User: The target is a tautomerase cis-CaaD-like domain-containing protein from Helotiales: MPLLKFYTSPGQLTPAEKQDLATIFTAQYAKAMPAFFVDIVFHEVPEDSFFLGGKRTEGKFVRLTMEHIAINLAKEGERGEQMTKTFLGFVGEEFKNRFESRGWRWEFNIMDTDKKYWRLQGFEMPPLDSEAIKVWKTEQKASAWQ
The starting design is a 75-residue minibinder: MTFEELLARLRDIAENAPAEDHYNLGYQAIFRYYDAGVIDEEAQERFMPYNSMSKFKGPKEARRYLRIAIRELAR

Structure prediction before any mutation:
Amino acid sequence: MPLLKFYTSPGQLTPAEKQDLATIFTAQYAKAMPAFFVDIVFHEVPEDSFFLGGKRTEGKFVRLTMEHIAINLAKEGERGEQMTKTFLGFVGEEFKNRFESRGWRWEFNIMDTDKKYWRLQGFEMPPLDSEAIKVWKTEQKASAWQ
Amino acid sequence: MTFEELLARLRDIAENAPAEDHYNLGYQAIFRYYDAGVIDEEAQERFMPYNSMSKFKGPKEARRYLRIAIRELAR
Repeated sequence: MPLLKFYTSPGQLTPAEKQDLATIFTAQYAKAMPAFFVDIVFHEVPEDSFFLGGKRTEGKFVRLTMEHIAINLAKEGERGEQMTKTFLGFVGEEFKNRFESRGWRWEFNIMDTDKKYWRLQGFEMPPLDSEAIKVWKTEQKASAWQ
Repeated sequence: MTFEELLARLRDIAENAPAEDHYNLGYQAIFRYYDAGVIDEEAQERFMPYNSMSKFKGPKEARRYLRIAIRELAR
């Protein structure tokens, strides 16, 4: 958590592009959480299975779904809404800077998941402002907490 | 579009663009020339790690890392 699922055509993103995206997005989340929380998966979808507007994407469409639990921000009121808006702005700028000049289209969304239904190494997630999170960040691994 | 033109563009970015723009402009240049077939994936692998550092190390170090990225690309 968060879980980022990129969907692209095969070979559309090179290994260097994937690594750079993973690095940049992880660094952004790491401002608020331990870096090892960030899961990023690149799904390369066969062109005969990947459509936009009823047509094959032709290697020119990037779709990202972000599943969040540490940023269940709609439930945190005005502060949560602002943090979500800022984060969506970051993603939009990154995609614009990378893909617009290449003639690619892109789309992304955030899906919220209640943290009580999430497990990391079998543990429930500690509050982001907790001492347990500081321990997890220092050790770069999950551990028992209360 | 040629490899020499890419190097000239990247050097111009390093010397003349604002430091906060080095990462994005470097990225855009490298992939423009990749899409044109001027450079390959191996060239990207030499360039990208150092170009990424120009974003992480902040404006004070951005030119230094972009210059390293250019040197690695030109090898």
How does it sit on the target?

Reply: All structures and binding outcomes discussed here are computed, not measured. The binder's second and third helices form the interface. From helix 2, Tyr23 hydrogen-bonds to target Asp20 and Arg98, Tyr27 to target Glu17, and Gln28 to the backbone of target Asn97, while Phe31 and Asp35 meet target Arg102. Along helix 3, Gln44, Met48, Ser52, Lys55 and Phe56 follow the target from loop residue Thr14 to helical Ala27.

User: What does Phe31Gly + Tyr34Trp do?

Reply: Predicted binding is weaker. Phe31 rests against target Glu17 and Arg102, whereas glycine only grazes Arg102. Trp34, also in helix 2, keeps the tyrosine's contact with target Thr14. Glycine may cost both packing and helix stability, though neither substitution is tested alone. The start remains the working design.

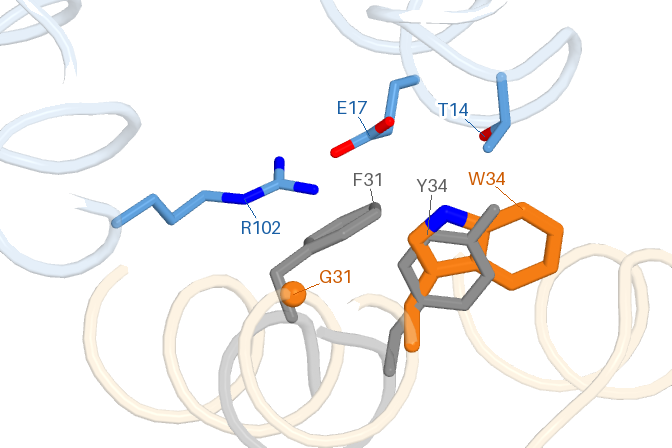
Phe31Gly + Tyr34Trp, with old side chains in gray, new ones in orange, and target Thr14, Glu17 and Arg102 in blue. Each close-up shows one of several predicted models, with close polar atoms joined by dashes; the text follows the consensus of the predictions, so the two can differ.

User: And Gln44Tyr?

Reply: Predicted affinity falls sharply. Gln44 lies against target Thr14 and hydrogen-bonds to it, while the mutant has no reliable pose. A bulky ring may not fit where the slender amide does.

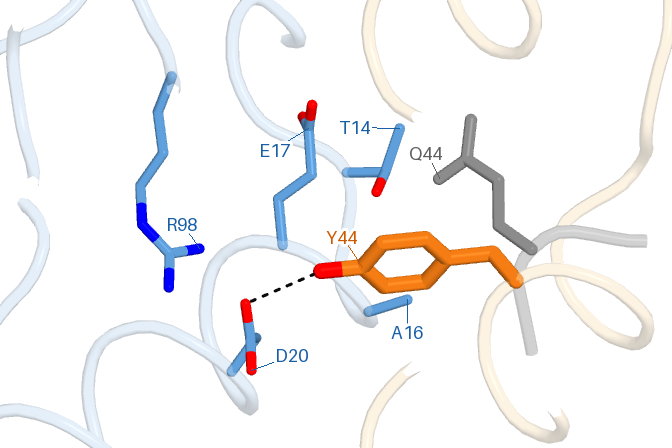
Gln44Tyr near target Thr14, Ala16 and Glu17.

User: What about Glu41Arg + Gln44Tyr?

Reply: This is also a large predicted loss. Both original helix 3 residues touch target Thr14, and their replacements cannot be placed with confidence. Reversing the charge at 41 does not rescue Tyr44.

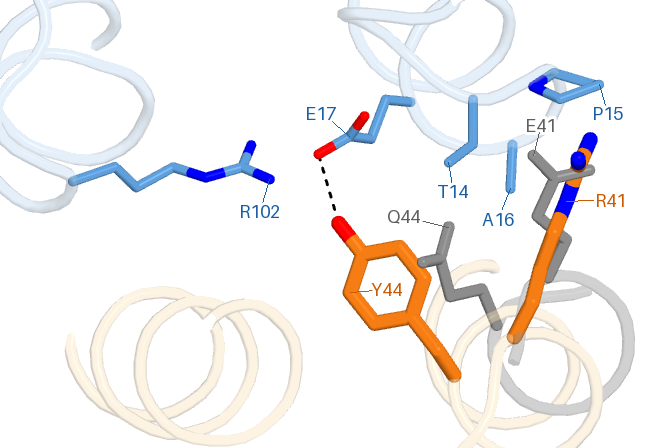
Glu41Arg + Gln44Tyr near target Thr14, Pro15 and Ala16.

User: How does Tyr23Leu + Phe56Arg fare?

Reply: It is expected to be a weaker binder. Leucine gives up the hydrogen bonds to target Asp20 and Arg98 and merely brushes Glu94. Arg56 still reaches target Ala27 but loses the ring's contacts with Thr23 and Ile24. Binder Gln28 also loses its hydrogen bond, so several changes could contribute.

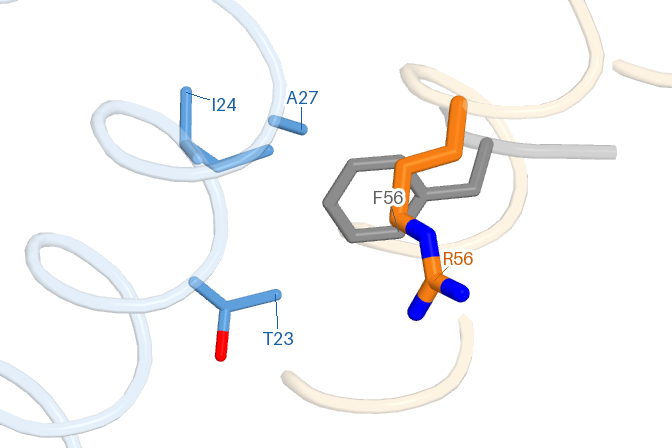
Phe56Arg beside target Thr23, Ile24 and Ala27.

User: What happens with Met48Tyr?

Reply: Predicted affinity falls. Methionine nestles against target Ala16 and Asp20. Its flexible chain may suit that space better than a rigid ring, but the mutant's pose is too uncertain to tell.

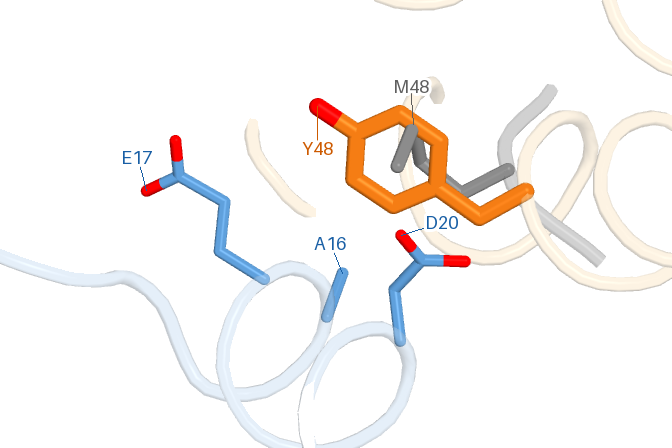
Met48Tyr beside target Ala16, Glu17 and Asp20.

User: And Gln44Asp + Glu45Ile?

Reply: Predicted binding is much weaker, with no dependable pose. Aspartate may be too short to keep Gln44's hydrogen bond to target Thr14. Glu45 only skims target Pro15 and Ala16, but its replacement could matter too.

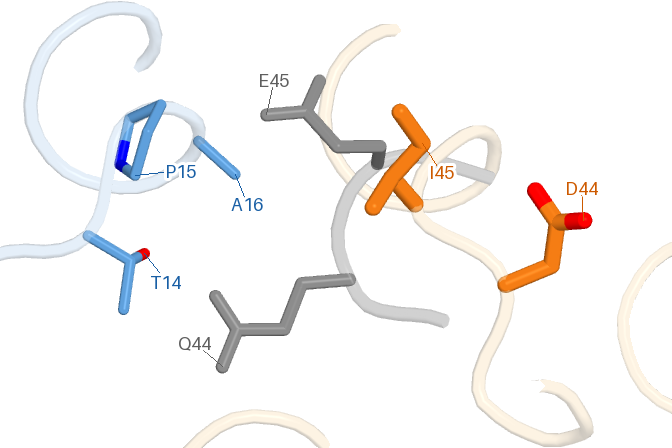
Gln44Asp + Glu45Ile overlaid on the working design's pose, near target Thr14, Pro15 and Ala16.

User: What does Tyr34Phe + Glu41Tyr give?

Reply: A predicted loss. Both original residues lean on target Thr14. The mutant removes a hydroxyl from one and swaps the other's acid for a ring, but without a trustworthy pose the contacts offer no explanation.

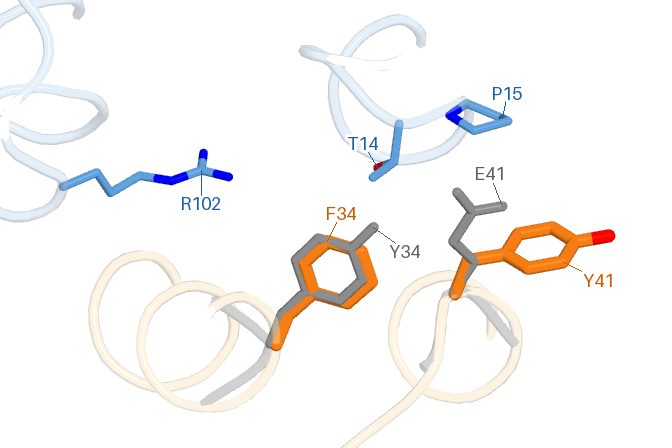
Tyr34Phe + Glu41Tyr near target Thr14, Pro15 and Arg102.

User: How about Asp35Glu + Glu45Asp?

Reply: Predicted affinity falls steeply. Asp35 forms a salt bridge with target Arg102, and Glu45 sits by target Pro15 and Ala16; the new contacts are unresolved. Both charges are preserved, which suggests that side-chain length matters at one or both positions.

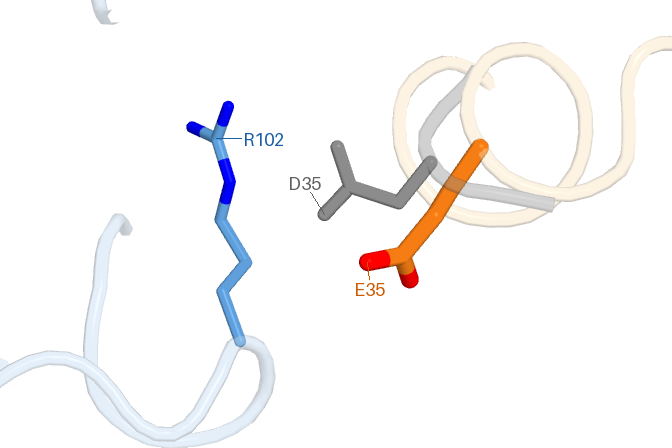
Asp35Glu beside target Arg102.

User: And Met48Tyr + Phe56Val?

Reply: This mutant is expected to be a much weaker binder, and its placement is uncertain. It fares worse than Met48Tyr alone, perhaps because the small valine cannot cover target Thr23, Ile24 and Ala27 as phenylalanine does.

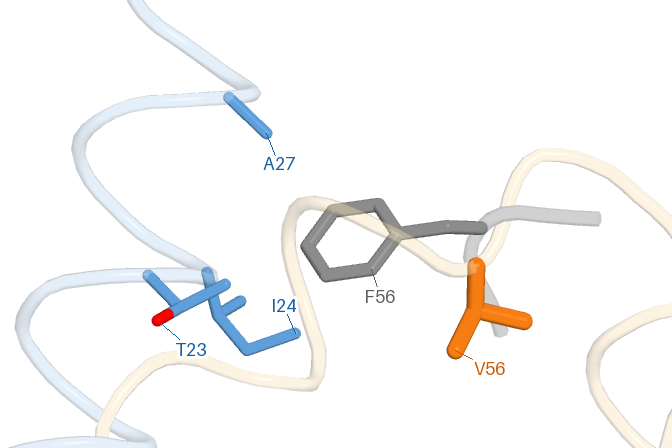
Phe56Val superimposed on the working design's pose, beside target Thr23, Ile24 and Ala27.

User: What comes of Glu41Ile + Glu45Val?

Reply: A large predicted loss, with no settled pose. Two glutamates near target Thr14, Pro15 and Ala16 become nonpolar, beta-branched residues. These could suit the site poorly or make helix 3 less stable.

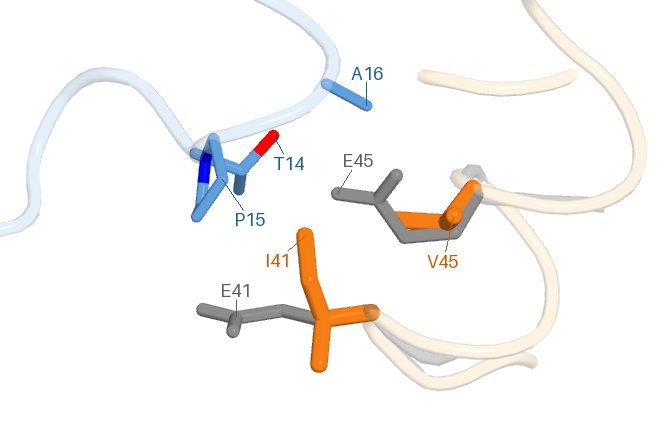
Glu41Ile + Glu45Val overlaid on the working design's pose, near target Thr14, Pro15 and Ala16.

User: What about Phe31Glu?

Reply: Predicted affinity rises. Glutamate keeps the ring's contacts with target Glu17 and Arg102 and adds a salt bridge to Arg102, which plausibly outweighs repulsion from nearby Glu17. Binder Tyr27 also gains contact with target Asp20, while binder Met48 shifts from Asp20 to Glu17. This mutant becomes the working design.

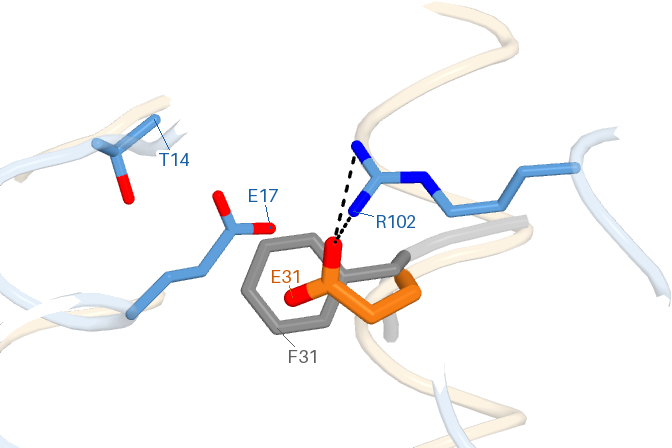
Phe31Glu near target Thr14, Glu17 and Arg102.

User: How does Tyr23Asp + Asp35Gln compare with that?

Reply: Predicted binding is far weaker, and no reliable pose emerges. Aspartate replaces a hydrogen-bond donor to target Asp20 with a like charge, while neutral glutamine cannot keep the salt bridge to target Arg102. Either could be responsible.

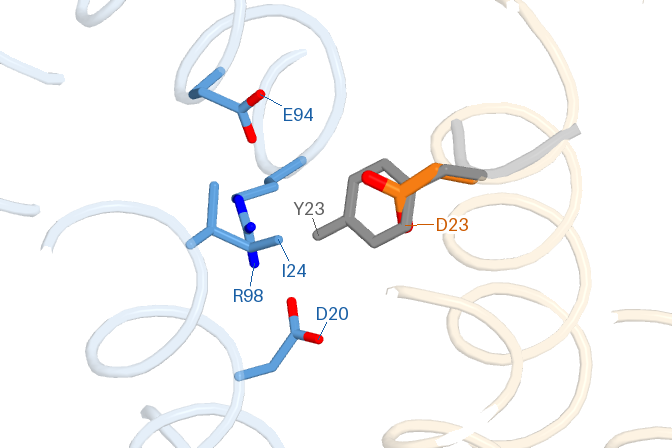
Tyr23Asp placed in the working design's pose, near target Asp20, Ile24, Glu94 and Arg98.

User: And Met48Val + Lys55Leu?

Reply: Predicted affinity falls a long way. In the working design, Met48 touches target Ala16 and Glu17, and Lys55 lies on target Ile24 while pairing with Glu94. The new contacts are uncertain, but valine has less reach and leucine cannot form a salt bridge.

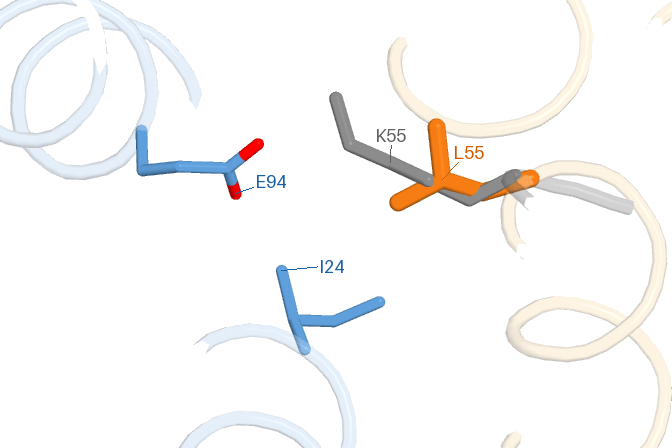
Lys55Leu overlaid on the working design's pose, beside target Ile24 and Glu94.

User: What does Phe56Arg + Ala69Leu do?

Reply: It brings a large predicted loss, without a dependable pose. Charged arginine may be a poor match for Phe56's largely nonpolar patch of target Thr23, Ile24 and Ala27. Ala69, in helix 4, has no consistent target contact, though leucine there might disturb the binder's fold.

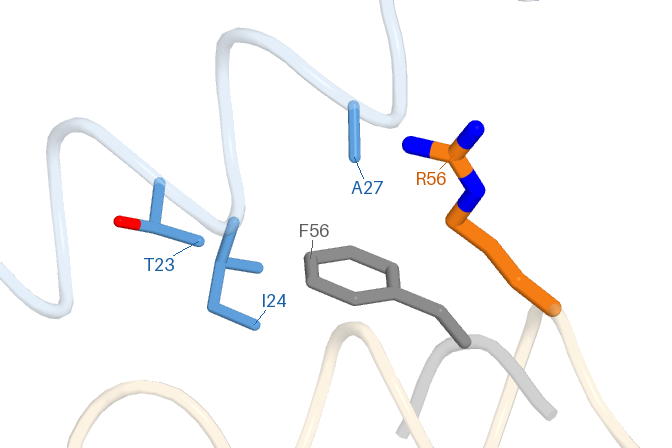
Phe56Arg superimposed on the working design's pose, beside target Thr23, Ile24 and Ala27.

User: And Asp35Tyr?

Reply: The mutant is expected to be a far weaker binder. Its pose is unclear, but tyrosine removes the charge that pairs with target Arg102 and adds bulk. As a lone substitution, it points directly to the value of Asp35.

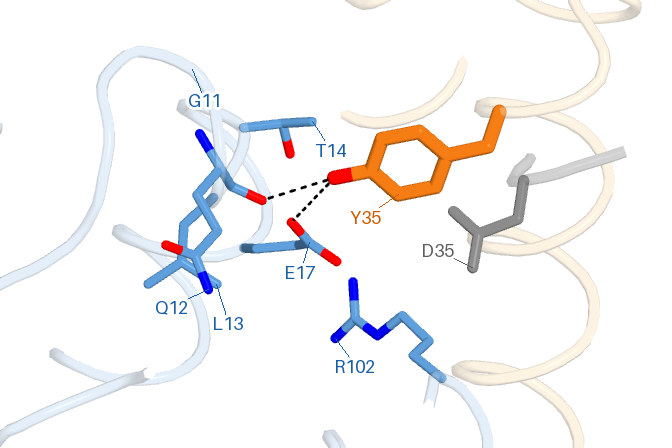
Asp35Tyr near target Thr14, Glu17 and Arg102.

User: What happens with Ser52Thr?

Reply: Predicted binding is essentially unchanged. Threonine retains serine's hydrogen bond to target Asp20 and, with its extra methyl group, also meets Thr23 and Ile24. Meanwhile, binder Glu31 loses its packing against target Glu17. The working design keeps serine.

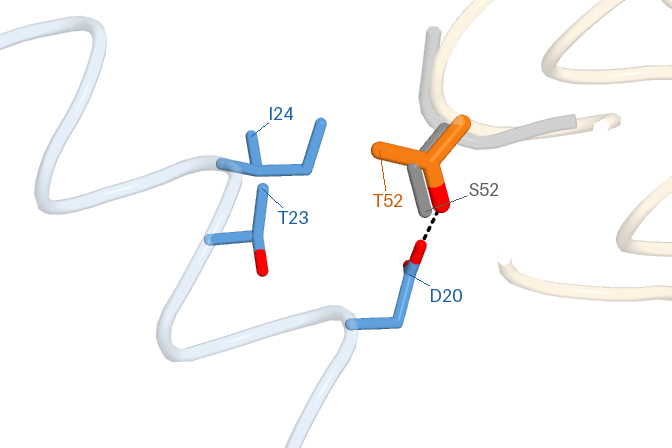
Ser52Thr beside target Asp20, Thr23 and Ile24.

User: How about Glu31Thr + Ser52Thr?

Reply: This is a predicted gain. Thr31 still touches target Arg102, giving up the salt bridge but also removing the like charge beside Glu17. Thr52 again bonds to target Asp20 and meets Thr23 and Ile24, and binder Met48 regains contact with Asp20. Since Ser52Thr alone is neutral, relief of repulsion at 31 is a likely cause, possibly helped by Thr52. Both substitutions enter the working design.

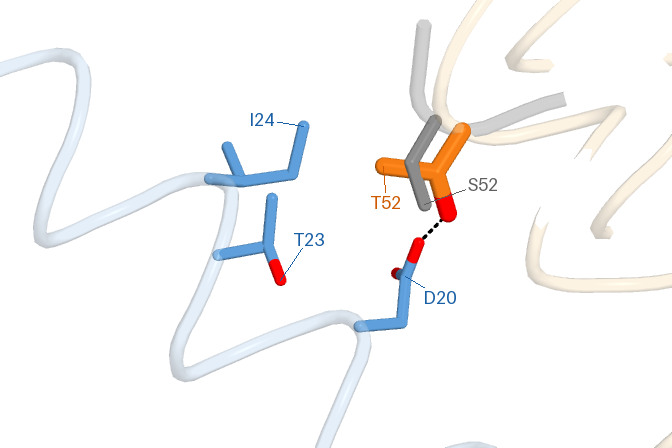
Ser52Thr in the double mutant, with target Asp20, Thr23 and Ile24.

User: And Ala19Pro + Tyr23His?

Reply: Predicted binding is stronger. Histidine keeps the hydrogen bond to target Asp20 but drops tyrosine's packing there and its bond to Arg98. Binder Tyr27 and Thr31 gain packing against target Glu17, while binder Met48 loses it. Position 19 has no lasting target contact before or after, though proline might stiffen the start of helix 2. The contacts do not settle which substitution helps, and both are carried forward.

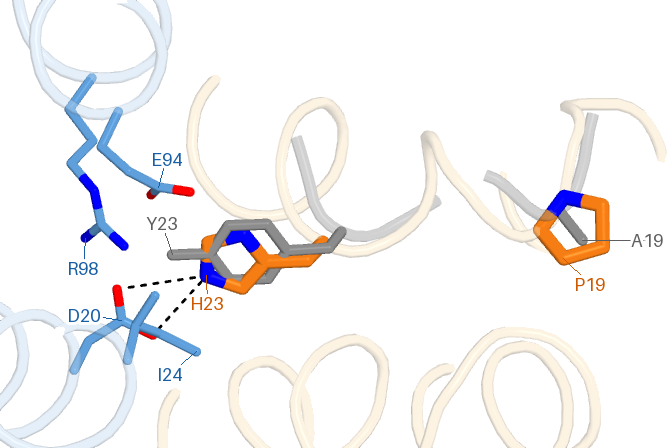
Ala19Pro + Tyr23His, with target Asp20, Ile24, Glu94 and Arg98.

User: What does His23Tyr + Thr31Asp give?

Reply: A large predicted loss. Tyr23 recovers its bond to target Arg98 and lies against Asp20 and Ile24. Asp31 forms a salt bridge with target Arg102 but trades threonine's packing on Glu17 for a close like charge, and binder Tyr27 loses both its hydrogen bond and its packing with Glu17. The short aspartate may accommodate that repulsion less easily than glutamate does, although removing histidine may contribute too. The working design stays as it is.

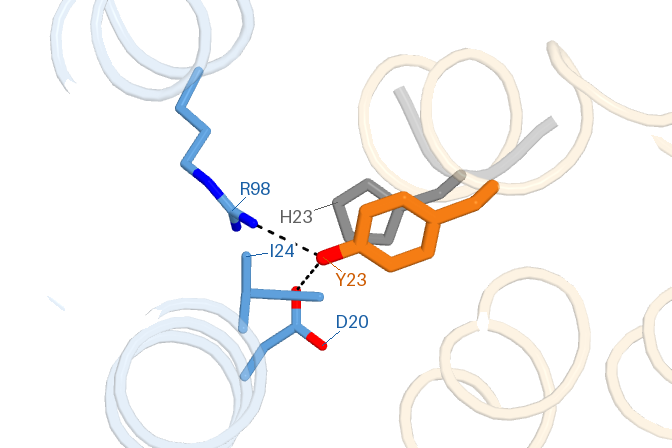
His23Tyr beside target Asp20, Ile24 and Arg98.

User: Which design comes out best overall?

Reply: The one carrying Ala19Pro + Tyr23His + Phe31Thr + Ser52Thr, which is expected to be a much stronger binder than the start and has a confidently modelled interface: MTFEELLARLRDIAENAPPEDHHNLGYQAITRYYDAGVIDEEAQERFMPYNTMSKFKGPKEARRYLRIAIRELAR

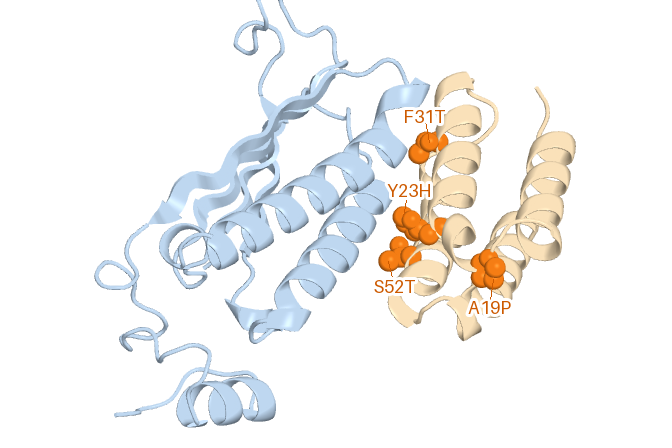
The whole final complex, with the target in pale blue, the binder in pale orange, and side chains that differ from the start as orange spheres.

User: What does this target want from a binder?

Reply: The predictions favor neutral hydrogen-bonding partners for its acidic residues: binder His23 and Thr52 for target Asp20, and binder Tyr27 for target Glu17. Serine does about as well at 52, and His23 is supported only together with Pro19. At binder position 31, between the target's oppositely charged Glu17 and Arg102, small, uncharged threonine appears the best fit among those tried.

They also favor keeping the salt bridges from binder Asp35 to target Arg102 and from binder Lys55 to target Glu94. Along helix 3, the preferred design retains Glu41 and the Gln44 amide at target Thr14, Glu45 bonding to the backbone of target Ala16, flexible Met48 over target Ala16 and Asp20, and aromatic Phe56 at target Ala27.

The clearest thing to avoid is tyrosine at binder position 35, 44 or 48, each a predicted loss on its own. Paired substitutions also argue, less directly, against glycine or aspartate at 31, leucine or aspartate at 23, arginine or valine at 56, and replacing the glutamates at 41 and 45.